# Substitutions in a minibinder against a NIPSNAP domain-containing protein

The target is a NIPSNAP domain-containing protein from Gammaproteobacteria.

Target sequence: MATYHLRRYFLASDDATIAYLDIWHAHVASLAALNIATEGFFTVAERPREIVALLRFAEGANPEQAICDYMASPGFTQDMVGFDMTQIKHVEVQTLSPSVGSPLT

Starting binder sequence: MKKKEKEIKKLLKKIKKAKKTKDEEELKEVYEEFLDIVEKYLDKSDEKLVSFVKMLKKQYKAFEERPMSELERREYMFFLLSNMDEILRKIMKQ

The two are predicted to dock like this:
């Protein structure tokens, strides 16, 4: 069974949130290039400055190392051109394993 | 080989090492040497590269000052190291 990350990004402003949400369209491809699938990325109705992403890692991968390698990759760097990363105030990460009978495996 | 190219290649090797060890003290040493390279060799007329360096300094200050989980710090560390690598390669080509 695969391992997942639920990632929550907390942005400093509405403008930063709009910009980073747009960047997530590019992240889907740049993550895929490193064998990290994006199951979805989302806005949160109750928290307009929060972006949520659900990522799926290959079976047997180390998710922490895979994300470190991704953030050091040319794809990530290109995605972030012109974006001030300090506008991401905080990131929360939860590592998830599918439960028996869950539709995602 | 020019003195500039030799110094930069040495620092690029330290960046690669820091990614393997994940040691924040090595990150700090790399950053301090990076600042020395920038002071010595950055062409200040290259406005895009000057802006990139200013942004990297802001990001490193945030890394030092902002509360982060261990996971956040390791991810941010790899981002900082990658950006320094890119800037150094651009300086080497100037």

Every structure and every effect on binding described here is computed rather than measured.

## E72R

The first mutant reverses the charge of binder E72, a helix 4 residue that lies against target V91 and hydrogen-bonds to its backbone. The E72R variant's predicted engagement with the target fades sharply. No reliable bound structure emerges. A plausible reason is that glutamate can accept a hydrogen bond from a backbone amide, whereas the arginine side chain cannot. The starting design remains the parent sequence, the best so far and the basis for the next mutant.

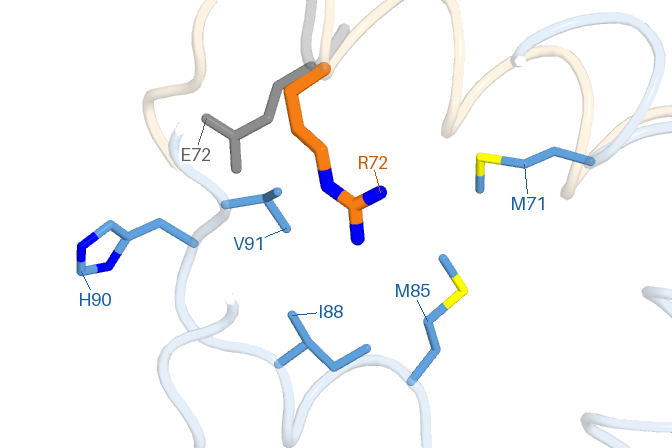
E72R is shown with target M71, H90 and V91, with the old side chain gray, the new one orange and target residues blue. Only one of the repeated predictions is pictured each time, with dashes for its possible hydrogen bonds; some don't hold up in repeat predictions, and the text doesn't count them.

## Y76E

Binder Y76, on helix 4, only grazes target T86 and here becomes glutamate. Seemingly, the Y76E variant's predicted affinity for the target, compared with that of the parent sequence, is far lower. The mutant cannot be placed on the target with confidence and is set aside. So slight an original contact does not explain so large a loss.

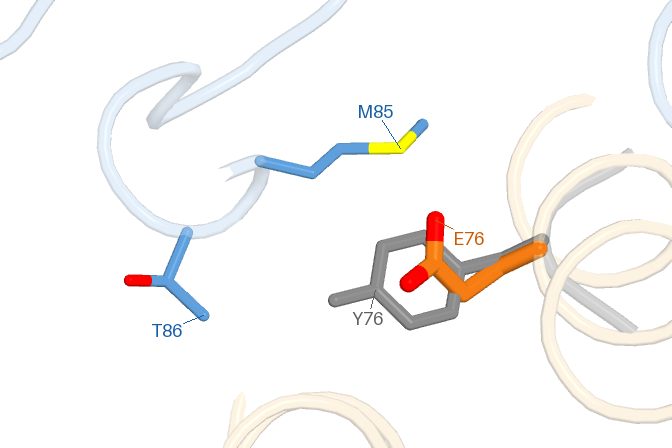
Y76E is laid onto the parent's pose beside target M85 and T86.

## E72D+E75D

Two helix 4 glutamates are shortened to aspartate. Binder E72 bonds to the backbone of target V91, while binder E75 forms a salt bridge with target R7 and rests against target I67 and M71. With E72D+E75D, the computed affinity of the binder for the target falls steeply. The binding mode becomes uncertain, and the pair is dropped. Since charge is conserved, shorter reach or aspartate's poorer helix propensity may be responsible, though neither substitution can be blamed alone.

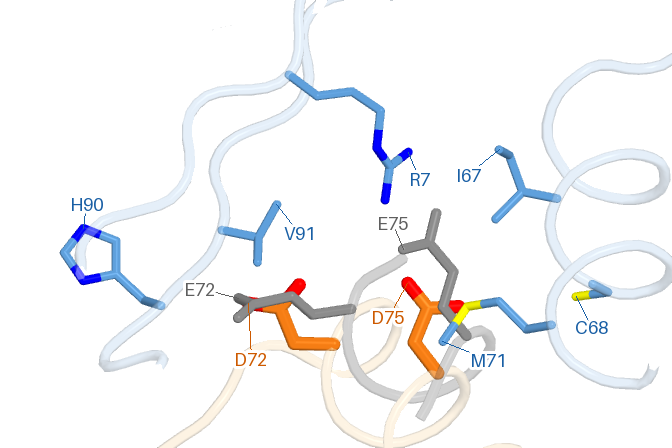
E72D+E75D is shown with target R7, I67, M71, H90 and V91.

## Y76L

Leucine now replaces binder Y76, the ring that brushes target T86. The Y76L variant's modelled engagement with the target fades greatly. Again there is no trustworthy complex, and the parent is kept. Because a charged and a hydrophobic replacement both fare badly, the size or shape of tyrosine may matter, perhaps for the binder's own packing.

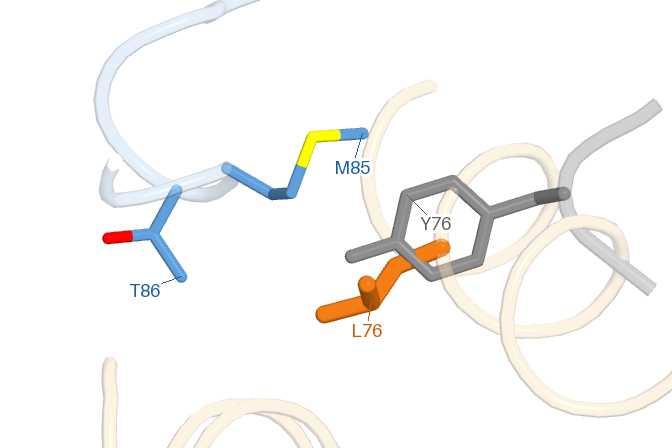
Y76L appears next to target M85 and T86.

## E75P

This mutant puts proline at binder E75, which pairs with target R7 and touches target I67 and M71. Seemingly, the E75P variant's predicted affinity is about the same as that of the parent sequence. P75 sits against target I67, C68 and M71 without a salt bridge. Nonpolar contact from its ring may offset the lost charge pair, or that pair may contribute little. With no clear gain, E75 stays.

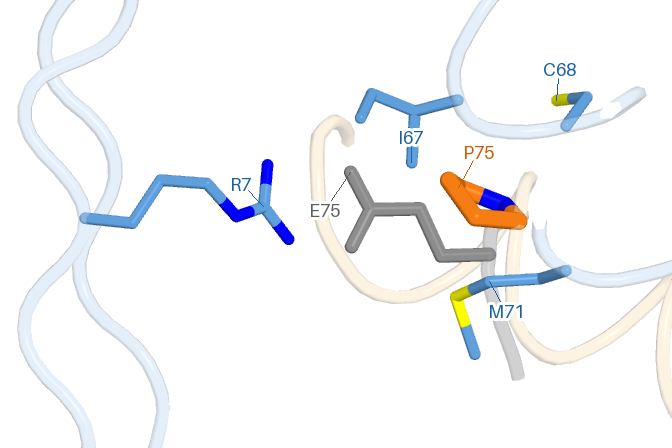
E75P is shown among target R7, I67, C68 and M71.

## R74P

Proline is next placed at binder R74, a helix 4 residue that leans on target E64 and forms a salt bridge with it. With R74P, the expected affinity of the binder for the target falls sharply. No dependable pose is found, and R74 is retained. The cause could be loss of the long, charged side chain or distortion of the helix, although the tolerance at position 75 suggests that the cost of proline depends on its exact site.

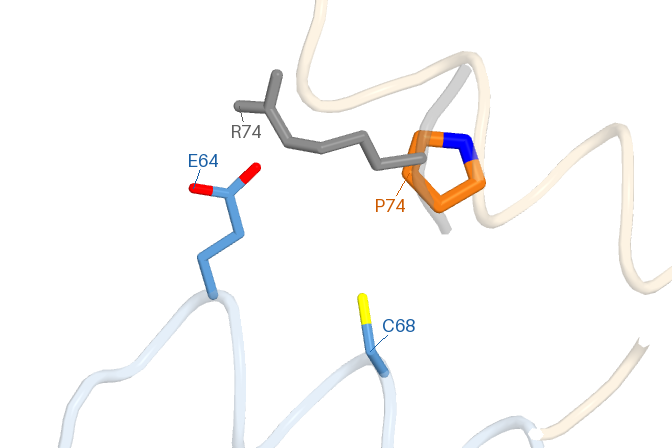
R74P is shown opposite target E64 and C68.

## F79W

Binder F79, on helix 4, lies against a hydrophobic patch of target M71, F76 and M85, and is enlarged to tryptophan. The F79W variant's predicted engagement with the target fades. Its placement is too uncertain to assign contacts, but the indole may be too bulky for a site that accommodates a phenyl ring. The parent sequence is unchanged.

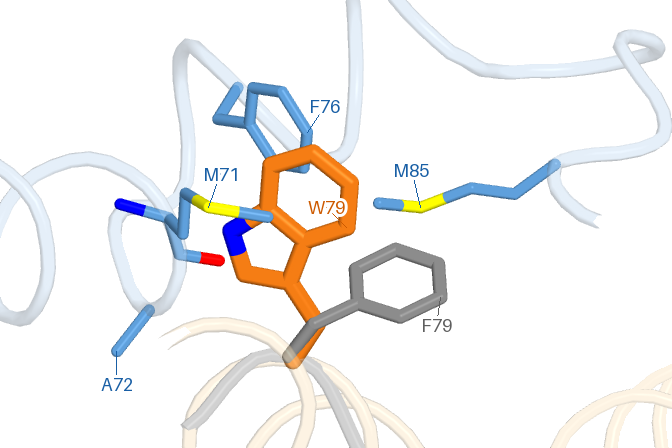
F79W is laid onto the parent's pose with target M71, A72, F76 and M85.

## F78L

The neighbouring binder residue, F78, contacts C68 and A72 on a target helix and here becomes leucine. Seemingly, the F78L variant's computed affinity, compared with that of the parent sequence, is far higher. L78 settles against target C68 and M71.

Contacts also shift elsewhere. Binder K19 gains a hydrogen bond to the backbone of target A72, while binder S82 loses one. Binder K22 trades its bond to target Q65 for contact with C68, binder Q59 reaches target M85, and binder L71 leaves target E64. The smaller side chain probably lets the whole binder seat more favorably. F78L enters the parent sequence.

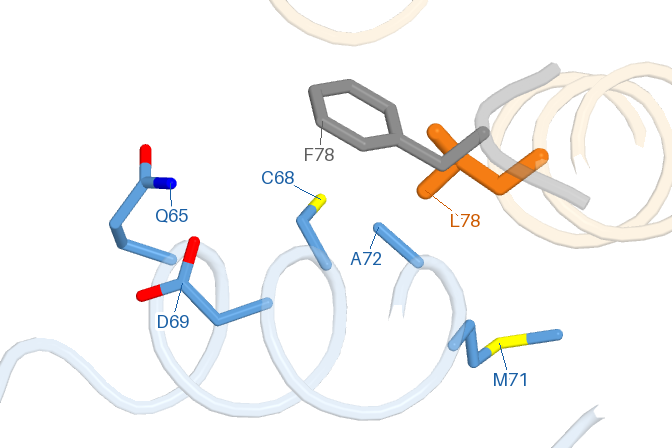
F78L is shown beside target C68, M71 and A72.

## Q59W

Binder Q59, on helix 3, now touches target M85 and T86, and this mutant replaces it with tryptophan. With Q59W, the predicted affinity of the binder for the target falls a long way. The complex is no longer modelled with confidence. A large, rigid ring may not fit where the flexible glutamine does, and Q59 is kept.

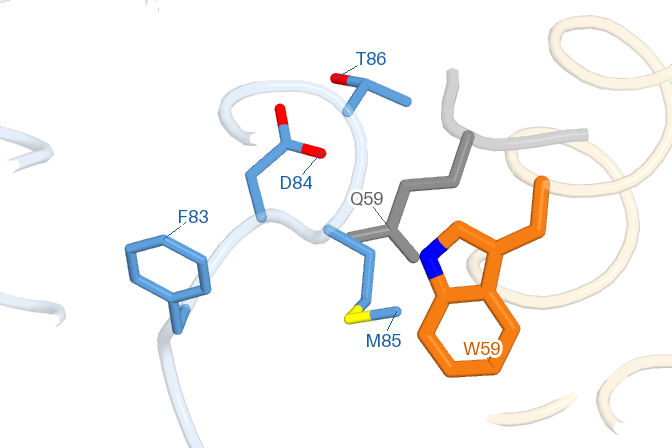
Q59W is shown with target F83, D84, M85 and T86.

## E72T

Threonine replaces binder E72, which in the current parent lies against target H90 and hydrogen-bonds to both H90 and the V91 backbone. The E72T variant's predicted engagement with the target fades sharply. T72 keeps the packing and the backbone bond but lacks the hydrogen bond to H90. Binder K19 also loses its bond to target A72, and binder Q59 and R74 lose their packing against target M85 and C68, respectively. The short, neutral side chain may be unable to hold both partners, shifting the binder. E72 stays.

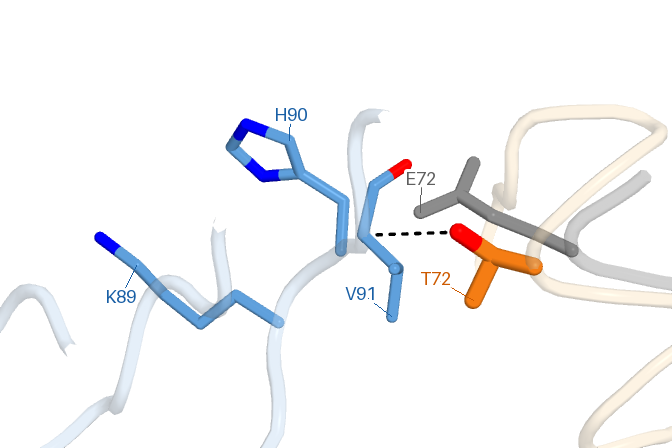
E72T is shown alongside target K89, H90 and V91.

## L71V

Binder L71, on helix 4, rests on V93 in a target strand and is shortened to valine. Seemingly, the L71V variant's modelled affinity is much the same as that of the parent sequence. V71 scarcely reaches target V93, which suggests that close packing here adds little. The substitution is not carried forward.

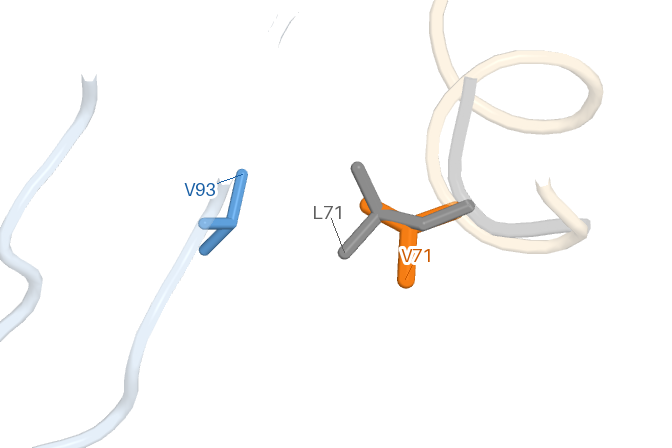
L71V is shown next to target V93.

## M55L+N83S

Binder M55 on helix 3, which contacts G82 and D84 in a target loop, becomes leucine. Binder N83 on helix 4, which grazes target T77, becomes serine. With M55L+N83S, the predicted affinity of the binder for the target rises. L55 lies against target D84, and S83 makes no persistent contact with the target. These contacts do not explain the gain, and neither substitution can be credited separately. Both join the parent sequence.

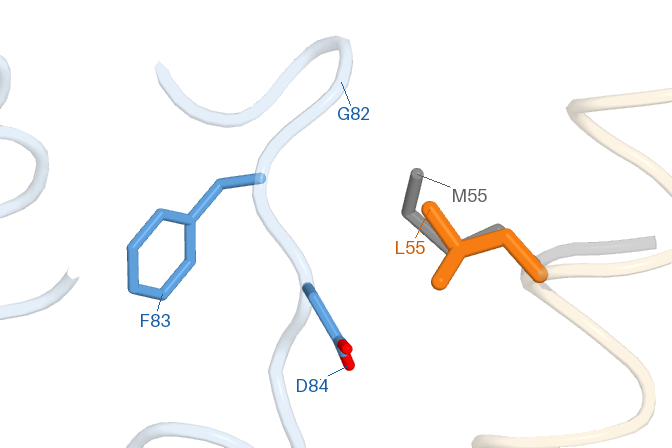
The M55L substitution is shown with target G82, F83 and D84.

## L78F

This mutant restores phenylalanine at binder L78, which touches target C68 and M71. The L78F variant's computed engagement with the target fades. F78 returns to target C68 and A72, and binder K22 swings back from target C68 to Q65. Binder K58 and E72 gain packing against target D84 and V91, but binder F79 loses target M80 and binder S82 loses a bond to the backbone of target M71. Both directions of the exchange thus favor leucine, probably for its fit beside M71, and L78 is retained.

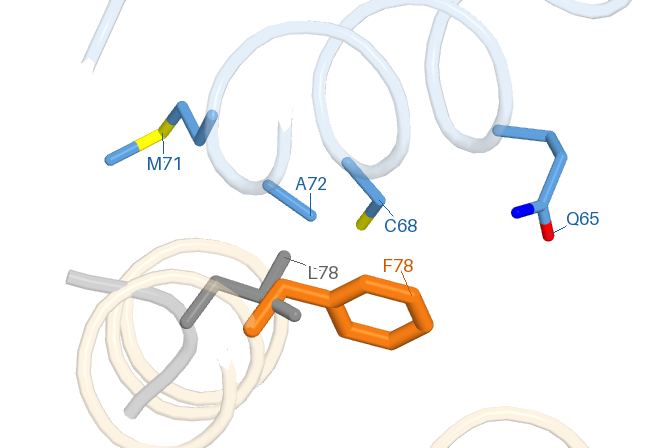
L78F is shown with target Q65, C68, M71 and A72.

## E86Y

Farther along helix 4, binder E86 makes only glancing contact with target T77 and is changed to tyrosine. Seemingly, the E86Y variant's predicted affinity, compared with that of the parent sequence, is higher. Y86 lies against target T77 and V81, and binder Q59 gains a hydrogen bond to the backbone of target F83. The ring likely covers nonpolar surface that a carboxylate suits poorly. E86Y is carried forward.

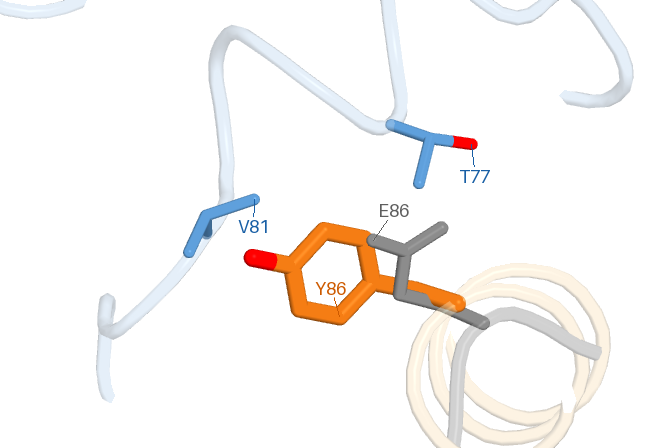
E86Y is shown beside target T77 and V81.

## E72W+L78F

Tryptophan replaces binder E72, the hydrogen-bonding partner of target H90 and V91, while phenylalanine replaces binder L78, which contacts target C68 and M71. With E72W+L78F, the expected affinity of the binder for the target falls steeply. W72 touches target M71, M85 and V91 but makes neither hydrogen bond, and F78 again meets target C68 and A72. Among other shifts, binder K19 leaves target A72 and binder Q59 bonds to the backbone of target M85.

L78F alone costs less in the preceding parent, so losing glutamate's hydrogen bonds probably adds to the damage, although E72W is not tested alone. Neither substitution is kept.

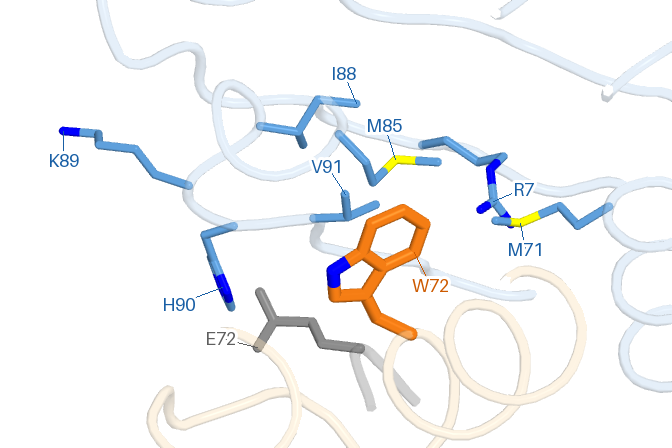
The E72W substitution is shown among target M71, M85, H90 and V91.

## S83Q

Binder S83, on helix 4, has no lasting contact with the target and is lengthened to glutamine. The S83Q variant's predicted engagement with the target intensifies. Q83 hydrogen-bonds to the backbone of target T77 and rests against target M80. Binder S82 gains contact with target F76 while losing its bond to the M71 backbone, and binder Y86 moves off target T77. Glutamine appears to span a gap that serine and the original asparagine are too short to bridge. S83Q is kept.

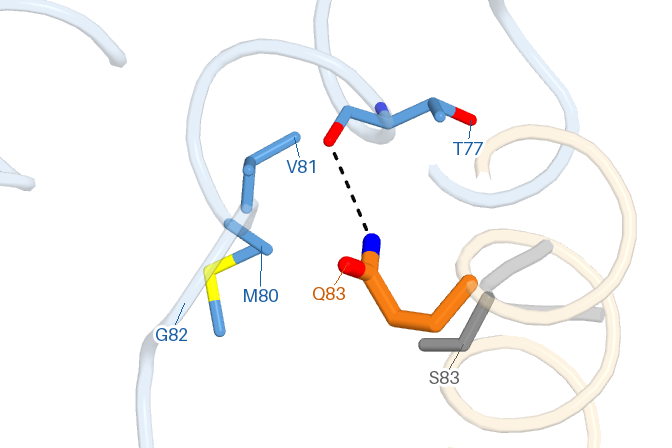
S83Q is shown with target T77, M80, V81 and G82.

## The final design and what the target favors

The best design of the series is M55L+F78L+N83Q+E86Y relative to the starting sequence, and it is predicted to bind far better than that sequence.

Final binder sequence: MKKKEKEIKKLLKKIKKAKKTKDEEELKEVYEEFLDIVEKYLDKSDEKLVSFVKLLKKQYKAFEERPMSELERREYMLFLLSQMDYILRKIMKQ

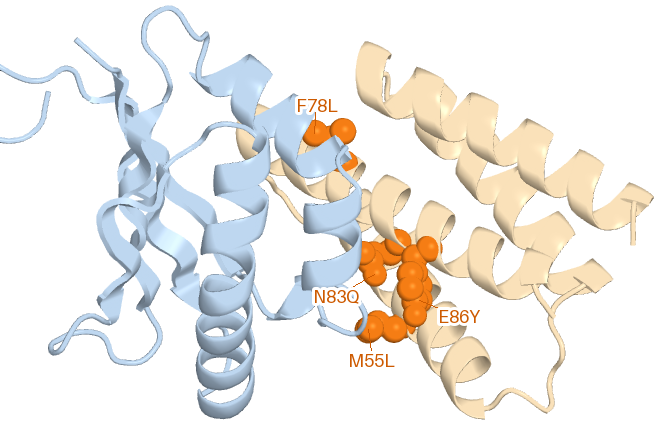
The final complex is shown with the target pale blue, the binder pale orange and side chains that differ from the start as orange spheres.

The predictions favor an interface carried by binder helix 4, with hydrophobic side chains of the right size at its centre: leucine at 78 against target C68 and M71, and phenylalanine at 79 against target F76, M80 and M85. On either side, they favor polar residues long enough to reach the target's backbone. Glutamate at 72 bonds to target V91 and also to H90, and glutamine at 83 bonds to target T77. Tyrosines at 76 and 86 meet target M85 and V81.

Binder helix 3 supports this face, with L55 against target G82 and D84, K58 in a salt bridge with D84, and Q59 against target M85 and T86. Binder positions 71 and 75 appear more forgiving, tolerating valine and proline, respectively.

The predictions argue against extra aromatic bulk at binder positions 59, 78 and 79, proline at 74, and glutamate or leucine at 76. They consistently favor keeping E72, since every mutant that replaces it, alone or in a pair, is predicted to bind far worse.